# Fitting an antibody Fv to a lysozyme from Hungatella hathewayi

A tryptophan was the landmark of this site on a lysozyme from Hungatella hathewayi, offering a broad ring to lean against and a nitrogen that can donate a hydrogen bond. The binder was an antibody Fv, with VH and VL each numbered sequentially. No design was made or assayed; all structures and binding effects were predicted.

Target sequence, possibly a single domain: MNPEILRGTWERTETGIWKFRQTGGAYAVSRWGMVDGLWYYFDGEGRMLTGWQYINHQWYYLCTVEDTKIKINLKEGAMATGWHFDSAYQAWFYLGTDGAMAVGQREIDGKRYYFNPESDGTKGALQKEEEIL

Starting Fv: VH: EVQLQESGPSLVKPSQTLSLTCSVTGDSSTLFVWSWIRKFPGNKLEYMGYILSDGDTFYHPSLKSRISITRDTSKNQYYLQLNSVTTEDTATYYCASTGFKVWGAGTTVTVSS VL: DIVLTQSPATLSVTPGDSVSLSCRASQSVSSFLHWYQQKSHESPRLLIKYASYSVSGIPSRFSGSGSGTDFTLSINSVETEDFGMYFCQQLKKVPTTFGGGTKLEIK

Folding the sequences together gives this model.
Amino acid sequence: MNPEILRGTWERTETGIWKFRQTGGAYAVSRWGMVDGLWYYFDGEGRMLTGWQYINHQWYYLCTVEDTKIKINLKEGAMATGWHFDSAYQAWFYLGTDGAMAVGQREIDGKRYYFNPESDGTKGALQKEEEIL
Amino acid sequence: EVQLQESGPSLVKPSQTLSLTCSVTGDSSTLFVWSWIRKFPGNKLEYMGYILSDGDTFYHPSLKSRISITRDTSKNQYYLQLNSVTTEDTATYYCASTGFKVWGAGTTVTVSS
Amino acid sequence: DIVLTQSPATLSVTPGDSVSLSCRASQSVSSFLHWYQQKSHESPRLLIKYASYSVSGIPSRFSGSGSGTDFTLSINSVETEDFGMYFCQQLKKVPTTFGGGTKLEIK
């Protein structure tokens, strides 16, 4: 198994798609990879994915170019962790430290949150918060 | 259950500032986004913008130079301010909450000299 | 901005009829499309979320279908309380936009 840290260079295709050429010449394909402390996912053609992605039975959010225009210090394609507001869903989502989208009940920073567990078009969307203390 | 209710003046003169309040009553533990939407004569709906539970805002680009959406969480109130109004701002104004499932009753504002 | 075109502008029916209302987007909105009902002197009421998902408290005679650019709201056996305006809304791209509406009226 490859170590998860990738070394190499970013390359942008003429159509604006990012790829990562590893030291040794091969593109990263069909895998997660950490570059400069951030996680990225590359498909079978080596394309860096963005947006909501279903990978290995979990939902992840990979920052889009539009996100980088709104929030300083975001990197296109980087896996989001923590709180994410999604304007298309008009809702908050929580991505764990591993990037996986939270569903169901979670306790975060002393509050209880309920994320929609149902596949009803808004899975993972924050539904309710309560104080625990 | 939760209810939203808009309030403010029904008549505003051109060049003045339109100020509206959205008051929230009932259990607001399910609300995280508060939006302002207006409906023009002729049934055309326009999304104006939102404020989030963390205070971040979004404004429609055509309104960005003259709109402000703010809140007072202690009063559970959300405010719309629209500067330099013209007769084209005559509309029924609604506030709506998370997922557009809960709407206020609307308040009609006429901009006229 | 994404333009939503609703057709027909007016639909005249008798209670008991089944009807379909169309919403067409100027570019793909995937499934990020909501349907609303608005009766006279009332605020909009969310009927269908994300093209086809039901909303709690909405009668099952309302259903939605479509994706991409072409969407349909279906009302199976229209009831007298169903007359009014119907709007679609896309949420794929900011700013979210609404269609011009279809008026459902009694024949």

Below, residues marked VH or VL belong to the binder, and all others to the target. Initially, VH covered Phe85, Gln90, Trp92 and the stretch from Leu126 to Glu129, while VL faced Ala88, Tyr89 and the loop around Asp120. Each candidate was built on the best design so far, the baseline, and compared with it.

## The aromatic side chains of the Fv

The first candidate changed VH phenylalanine 100 to methionine and VL tyrosine 53 to isoleucine. This form was predicted to grip the target far less tightly. VH Phe100 had rested against Gln90, and VL Tyr53 against Asp120 and Gly121. The mutant could not be placed reliably, perhaps because neither replacement offered a flat ring.

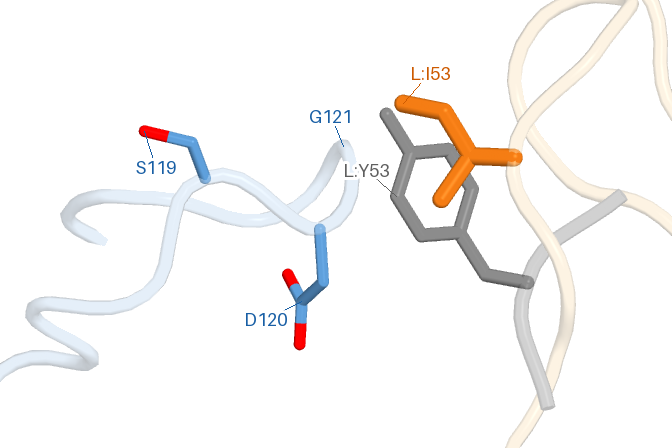
VL tyrosine 53 to isoleucine near Ser119, Asp120 and Gly121, with the old side chain gray, the new one orange and target residues blue. Each close-up shows one of several predicted models, with close polar atoms joined by dashes; some don't hold up in repeat predictions, and the text doesn't count them.

The effect of changing VH phenylalanine 32 to leucine and VH phenylalanine 100 to asparagine was a large reduction in predicted binding. VH Phe32 had spanned Trp92 and Leu126 through Glu129. Leucine probably covered too little of that surface, although the lost ring beside Gln90 could also explain why no dependable complex emerged.

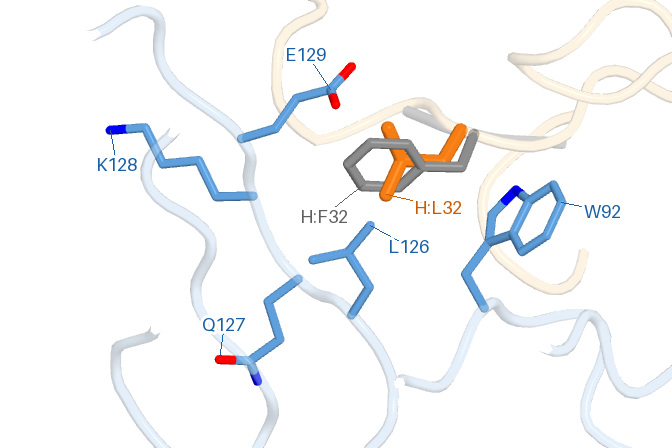
VH phenylalanine 32 to leucine, with Trp92 and Leu126 through Glu129.

Next came VH leucine 52 to arginine, VL phenylalanine 32 to leucine and VL tyrosine 53 to glycine. Predicted affinity worsened sharply, and the binding geometry became uncertain. Arginine brought charge where VH Leu52 had met the rings of Phe85 and Trp92, while VL gave up aromatic cover over Ala88, Tyr89, Asp120 and Gly121.

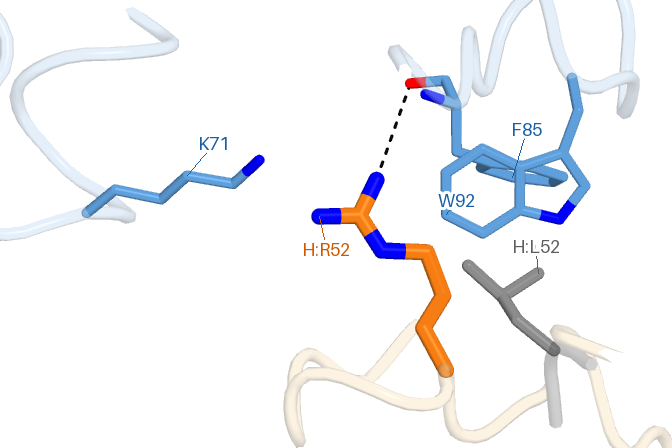
VH leucine 52 to arginine, with Lys71, Phe85 and Trp92.

## Around Trp92 and Ala88

With VH threonine 30 to serine and VH serine 53 to asparagine, the modelled interface bound about as well as before. VH Asn53 preserved the hydrogen bond to Trp92, suggesting that either small polar group could serve. VH residue 30 traded contact with Lys128 for a glancing approach to Gln127. The baseline was retained.

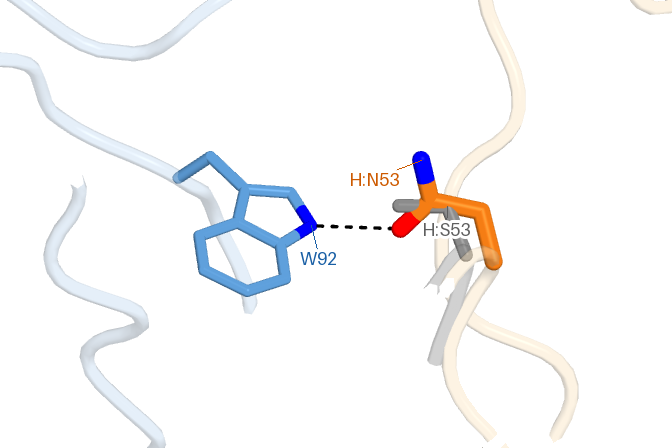
VH serine 53 to asparagine beside Trp92.

The candidate combining VH glycine 99 to leucine, VL phenylalanine 32 to arginine and VL tyrosine 53 to asparagine was predicted to be strongly affinity-lowering. It yielded no trustworthy arrangement. Branched bulk entered where glycine had only grazed Gln90, and polar groups replaced the rings facing Tyr89 and Asp120; any of these could have been responsible.

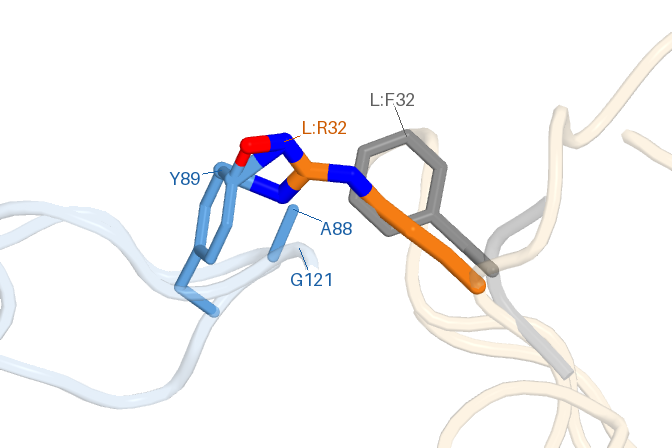
VL phenylalanine 32 to arginine, with Ala88, Tyr89 and Gly121.

The form carrying VH aspartate 54 to isoleucine and VL leucine 91 to isoleucine was expected to hold the target much more weakly. The original residues had touched Trp92 and Ala88, respectively, whereas the mutant's position was unresolved. Isoleucine branches close to the backbone, so shape may have mattered more than hydrophobicity.

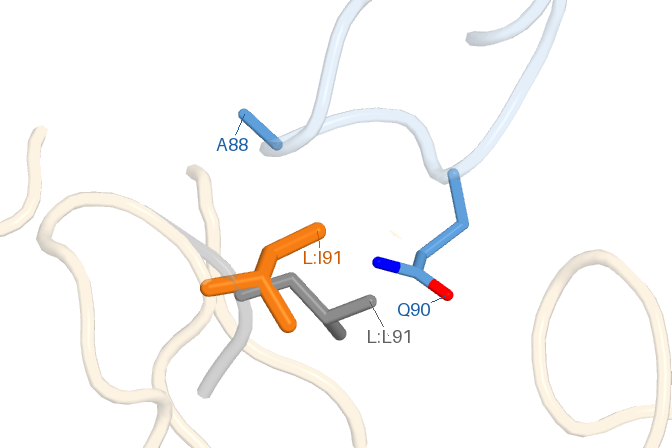
VL leucine 91 to isoleucine, with Ala88 and Gln90.

Changing VH phenylalanine 32 to arginine and VH serine 35 to glycine greatly reduced computed binding, leaving no credible complex. VH Ser35 had scarcely reached Gln90, so suspicion fell on the ring lost from between Trp92 and Glu129. Glycine might also have loosened the antibody itself.

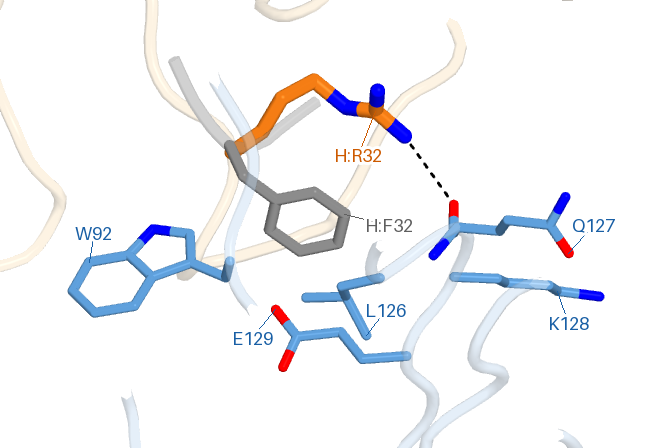
VH phenylalanine 32 to arginine, with Trp92 and Leu126 through Glu129.

The next candidate took VH leucine 52 to proline, VH aspartate 54 to proline and VL tyrosine 53 to serine. Predicted affinity worsened. VH Pro52 still met Phe85 and Trp92, but VH Pro54 only skimmed Trp92, and VL Ser53 made no lasting contact. The unmutated VH Ser53 lost its hydrogen bond to Trp92, plausibly because the flanking prolines constrained the loop.

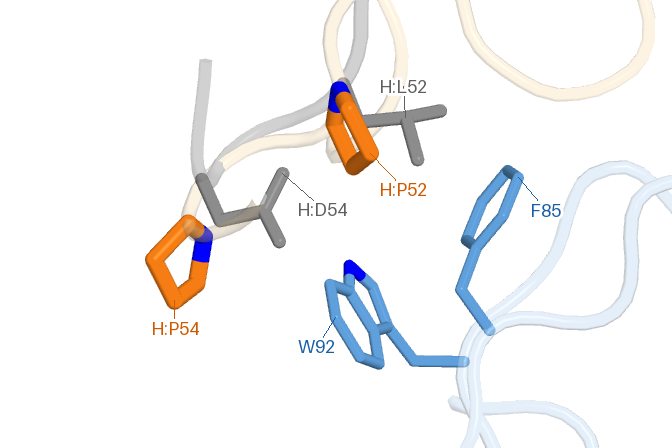
VH leucine 52 to proline and VH aspartate 54 to proline, with Phe85 and Trp92.

## The stretch from Ser87 to Gln90

For VH serine 53 to asparagine together with VL threonine 96 to phenylalanine, the interface was predicted to bind better. VL Phe96 reached Ser87, where threonine had made no consistent contact, and VL Tyr50 gained a hydrogen bond to the Ala88 backbone. VH Asn53 kept the bond to Trp92. Its earlier appearance in a neutral pair pointed to the new ring, without proving it responsible. Both mutations entered the baseline.

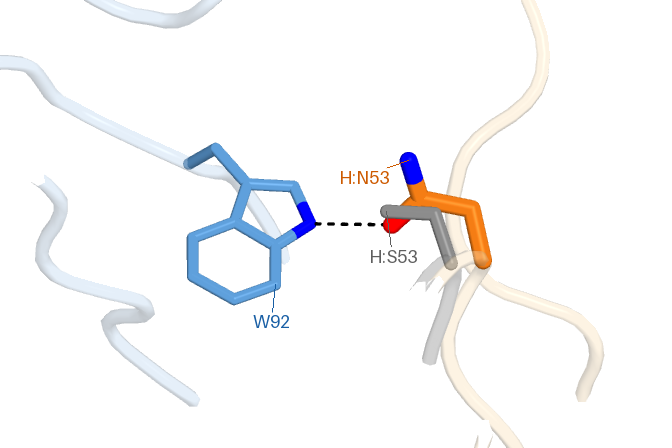
VH serine 53 to asparagine next to Trp92.

A candidate with VH leucine 52 to phenylalanine, VH phenylalanine 100 to leucine and VL phenylalanine 96 to tyrosine was classed as severely affinity-lowering in the prediction. No reliable fit was found. It added bulk against Phe85 and Trp92, removed a ring from Gln90 and put a hydroxyl near Ser87, so these conservative-looking exchanges altered shape considerably.

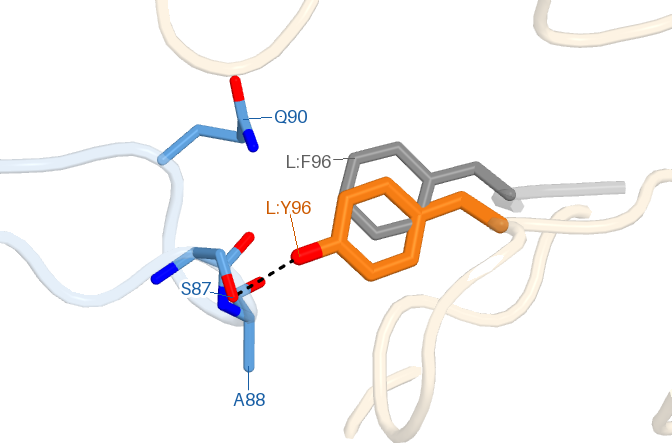
VL phenylalanine 96 to tyrosine, with Ser87, Ala88 and Gln90.

With VH phenylalanine 100 to tyrosine and VL phenylalanine 32 to tryptophan, the Fv was predicted to grip far less tightly. Both rings kept their partners, and VH Tyr100 even added a hydrogen bond to Gln90. However, VL Tyr50 lost its bond to the Ala88 backbone. The larger rings may have shifted the fit, though the contacts hardly explained so large a decline.

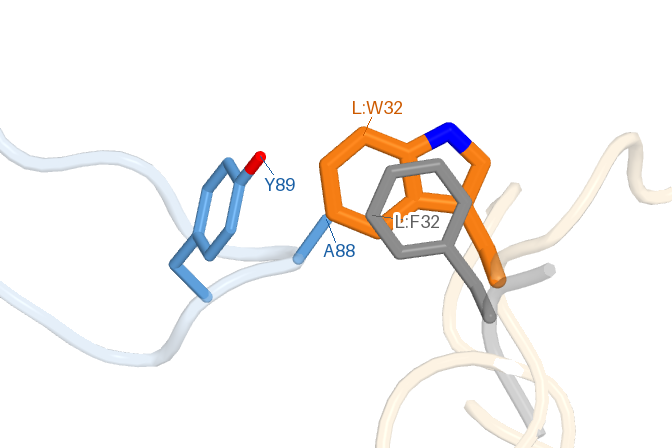
VL phenylalanine 32 to tryptophan, with Ala88 and Tyr89.

The effect of VH threonine 30 to serine, VH phenylalanine 58 to tyrosine and VH glycine 99 to glutamine was an improvement in predicted binding. VH Gln99 lay against Gln90, which glycine had merely brushed, making it a plausible contributor. VH residue 30 remained marginal, VH residue 58 stayed clear of the target, and VH Ser29 lost contact with Lys128. All three mutations were carried forward.

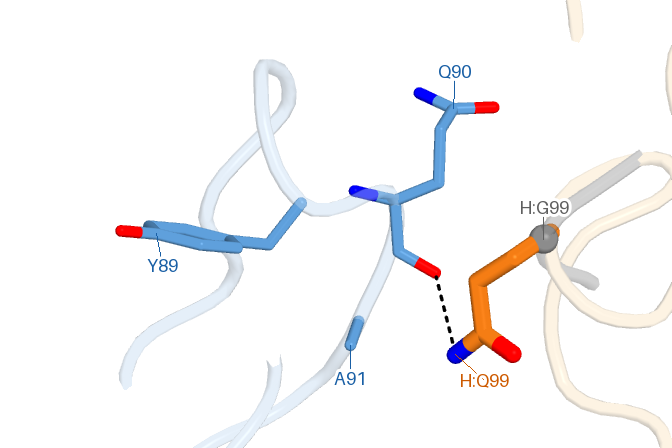
VH glycine 99 to glutamine, with Tyr89, Gln90 and Ala91.

Then came VH serine 29 to tyrosine, VH serine 30 to proline and VH glutamine 99 to leucine. Computed affinity fell steeply, and the complex was no longer well defined. Leucine removed the amide beside Gln90, while the other mutations may have distorted the loop that held VH Ser29 in a backbone hydrogen bond with Glu129.

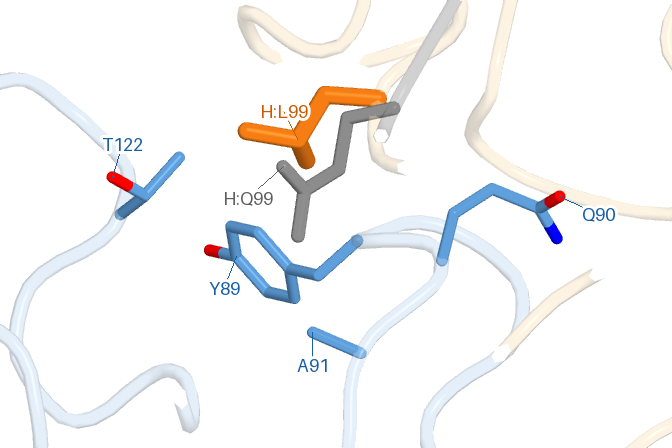
VH glutamine 99 to leucine, laid onto the earlier design's pose, with Tyr89, Gln90, Ala91 and Thr122.

## From Asp120 across to Trp92

For VH phenylalanine 32 to leucine with VL tyrosine 53 to glutamate, the modelled interface bound far worse, and its orientation was uncertain. The broad contact with Trp92 and Leu126 through Glu129 again lost its ring. Glutamate also placed negative charge near Asp120, where repulsion was likely.

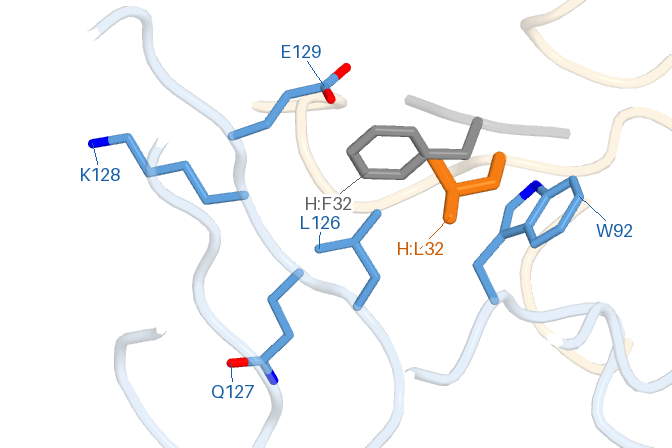
VH phenylalanine 32 to leucine, facing Trp92 and Leu126 through Glu129.

The pairing of VH phenylalanine 100 to histidine and VL lysine 49 to asparagine was predicted to lower affinity greatly. VL Lys49, a framework residue, had formed a salt bridge with Asp120 that neutral asparagine could not reproduce. Histidine offered Gln90 a smaller, more polar ring. With no dependable structure, the two effects could not be separated.

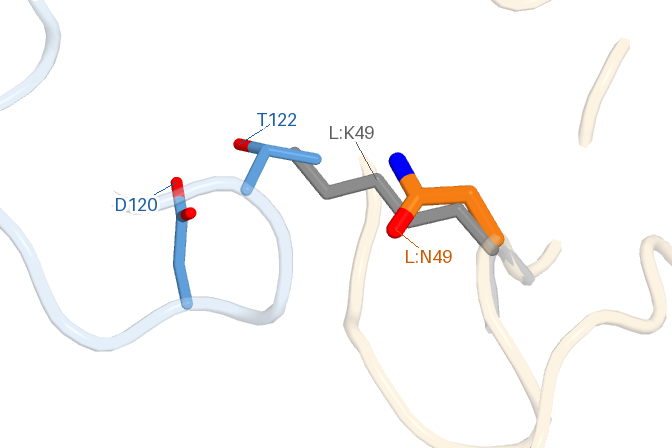
VL lysine 49 to asparagine, laid onto the earlier design's pose, with Asp120 and Thr122.

The form with VH glutamine 99 to arginine and VL phenylalanine 32 to histidine was expected to grip less tightly. VH Arg99 reached Tyr89 as well as Gln90, and VL His32 still met Ala88 and Tyr89. Yet the bond from VL Tyr50 to the Ala88 backbone disappeared, suggesting that wider contact came at the expense of precise fit.

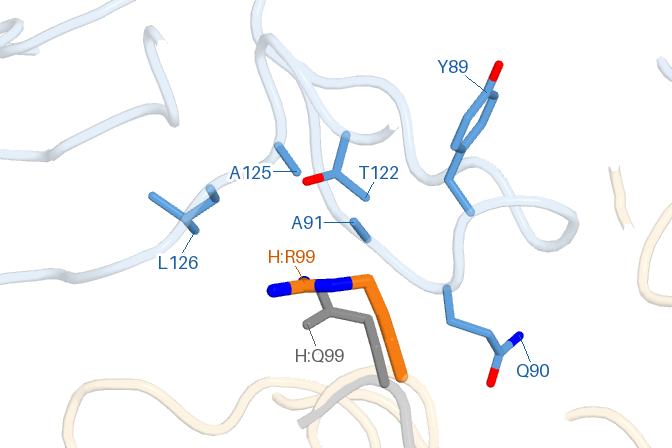
VH glutamine 99 to arginine, with Tyr89, Gln90, Ala91, Thr122, Ala125 and Leu126.

Changing VH aspartate 54 to asparagine and VH threonine 98 to serine improved predicted binding. VH Asn54 stayed against Trp92, VH residue 98 remained out of steady contact, and VH Ser29 regained Lys128. Removing charge beside the tryptophan while keeping the side chain's shape may have helped, but neither mutation was isolated. Both were kept.

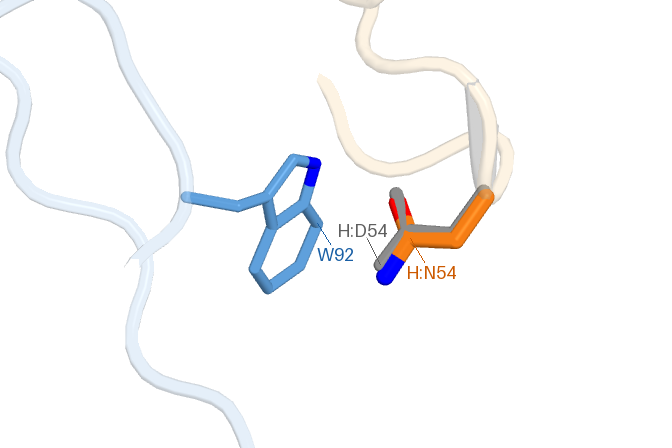
VH aspartate 54 to asparagine beside Trp92.

## The whole interface

That candidate was the best overall, with a confidently modelled interface and predicted binding far better than the start. It carried VH Ser30, Asn53, Asn54, Tyr58, Ser98 and Gln99, together with VL Phe96.

Final Fv: VH: EVQLQESGPSLVKPSQTLSLTCSVTGDSSSLFVWSWIRKFPGNKLEYMGYILNNGDTYYHPSLKSRISITRDTSKNQYYLQLNSVTTEDTATYYCASSQFKVWGAGTTVTVSS VL: DIVLTQSPATLSVTPGDSVSLSCRASQSVSSFLHWYQQKSHESPRLLIKYASYSVSGIPSRFSGSGSGTDFTLSINSVETEDFGMYFCQQLKKVPFTFGGGTKLEIK

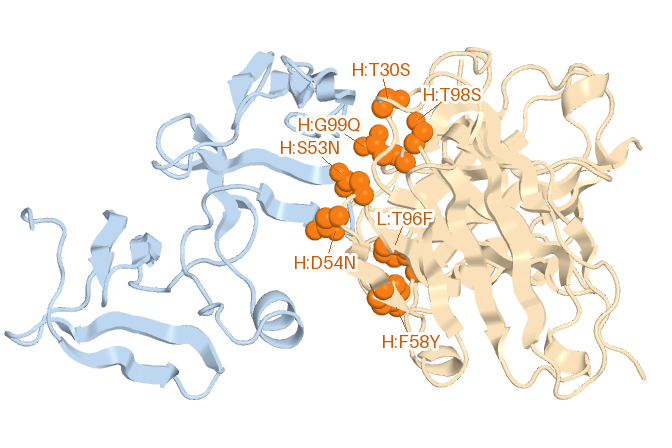
The whole final complex, with the target pale blue, the binder pale orange and side chains that differ from the start as orange spheres.

Because mutations always came in groups, the preferences of single positions remained inferences. Around Trp92 and its neighbors, the predictions favored phenylalanine at VH 32, leucine at VH 52, a small hydrogen-bonding residue at VH 53 and asparagine at VH 54, with VH Val33 and VH Tyr50 covering Phe85. Beside Gln90 they favored VH Gln99 and VH Phe100.

Along Ser87 to Tyr89, the favored arrangement was VL Phe32, VL Leu91 and VL Phe96, with VL Tyr50 bonding to the target backbone. Asp120 was best met by the positive charge of VL Lys49 and the ring of VL Tyr53.

The predictions disfavored candidates that removed or resized the contacting rings, put prolines into the VH loops, placed leucine at VH 99 or set an acid beside Asp120. They favored keeping the aromatic contacts and backbone hydrogen bonds to Ala88 and Tyr89 intact, while extending side chains toward Ser87 and Gln90.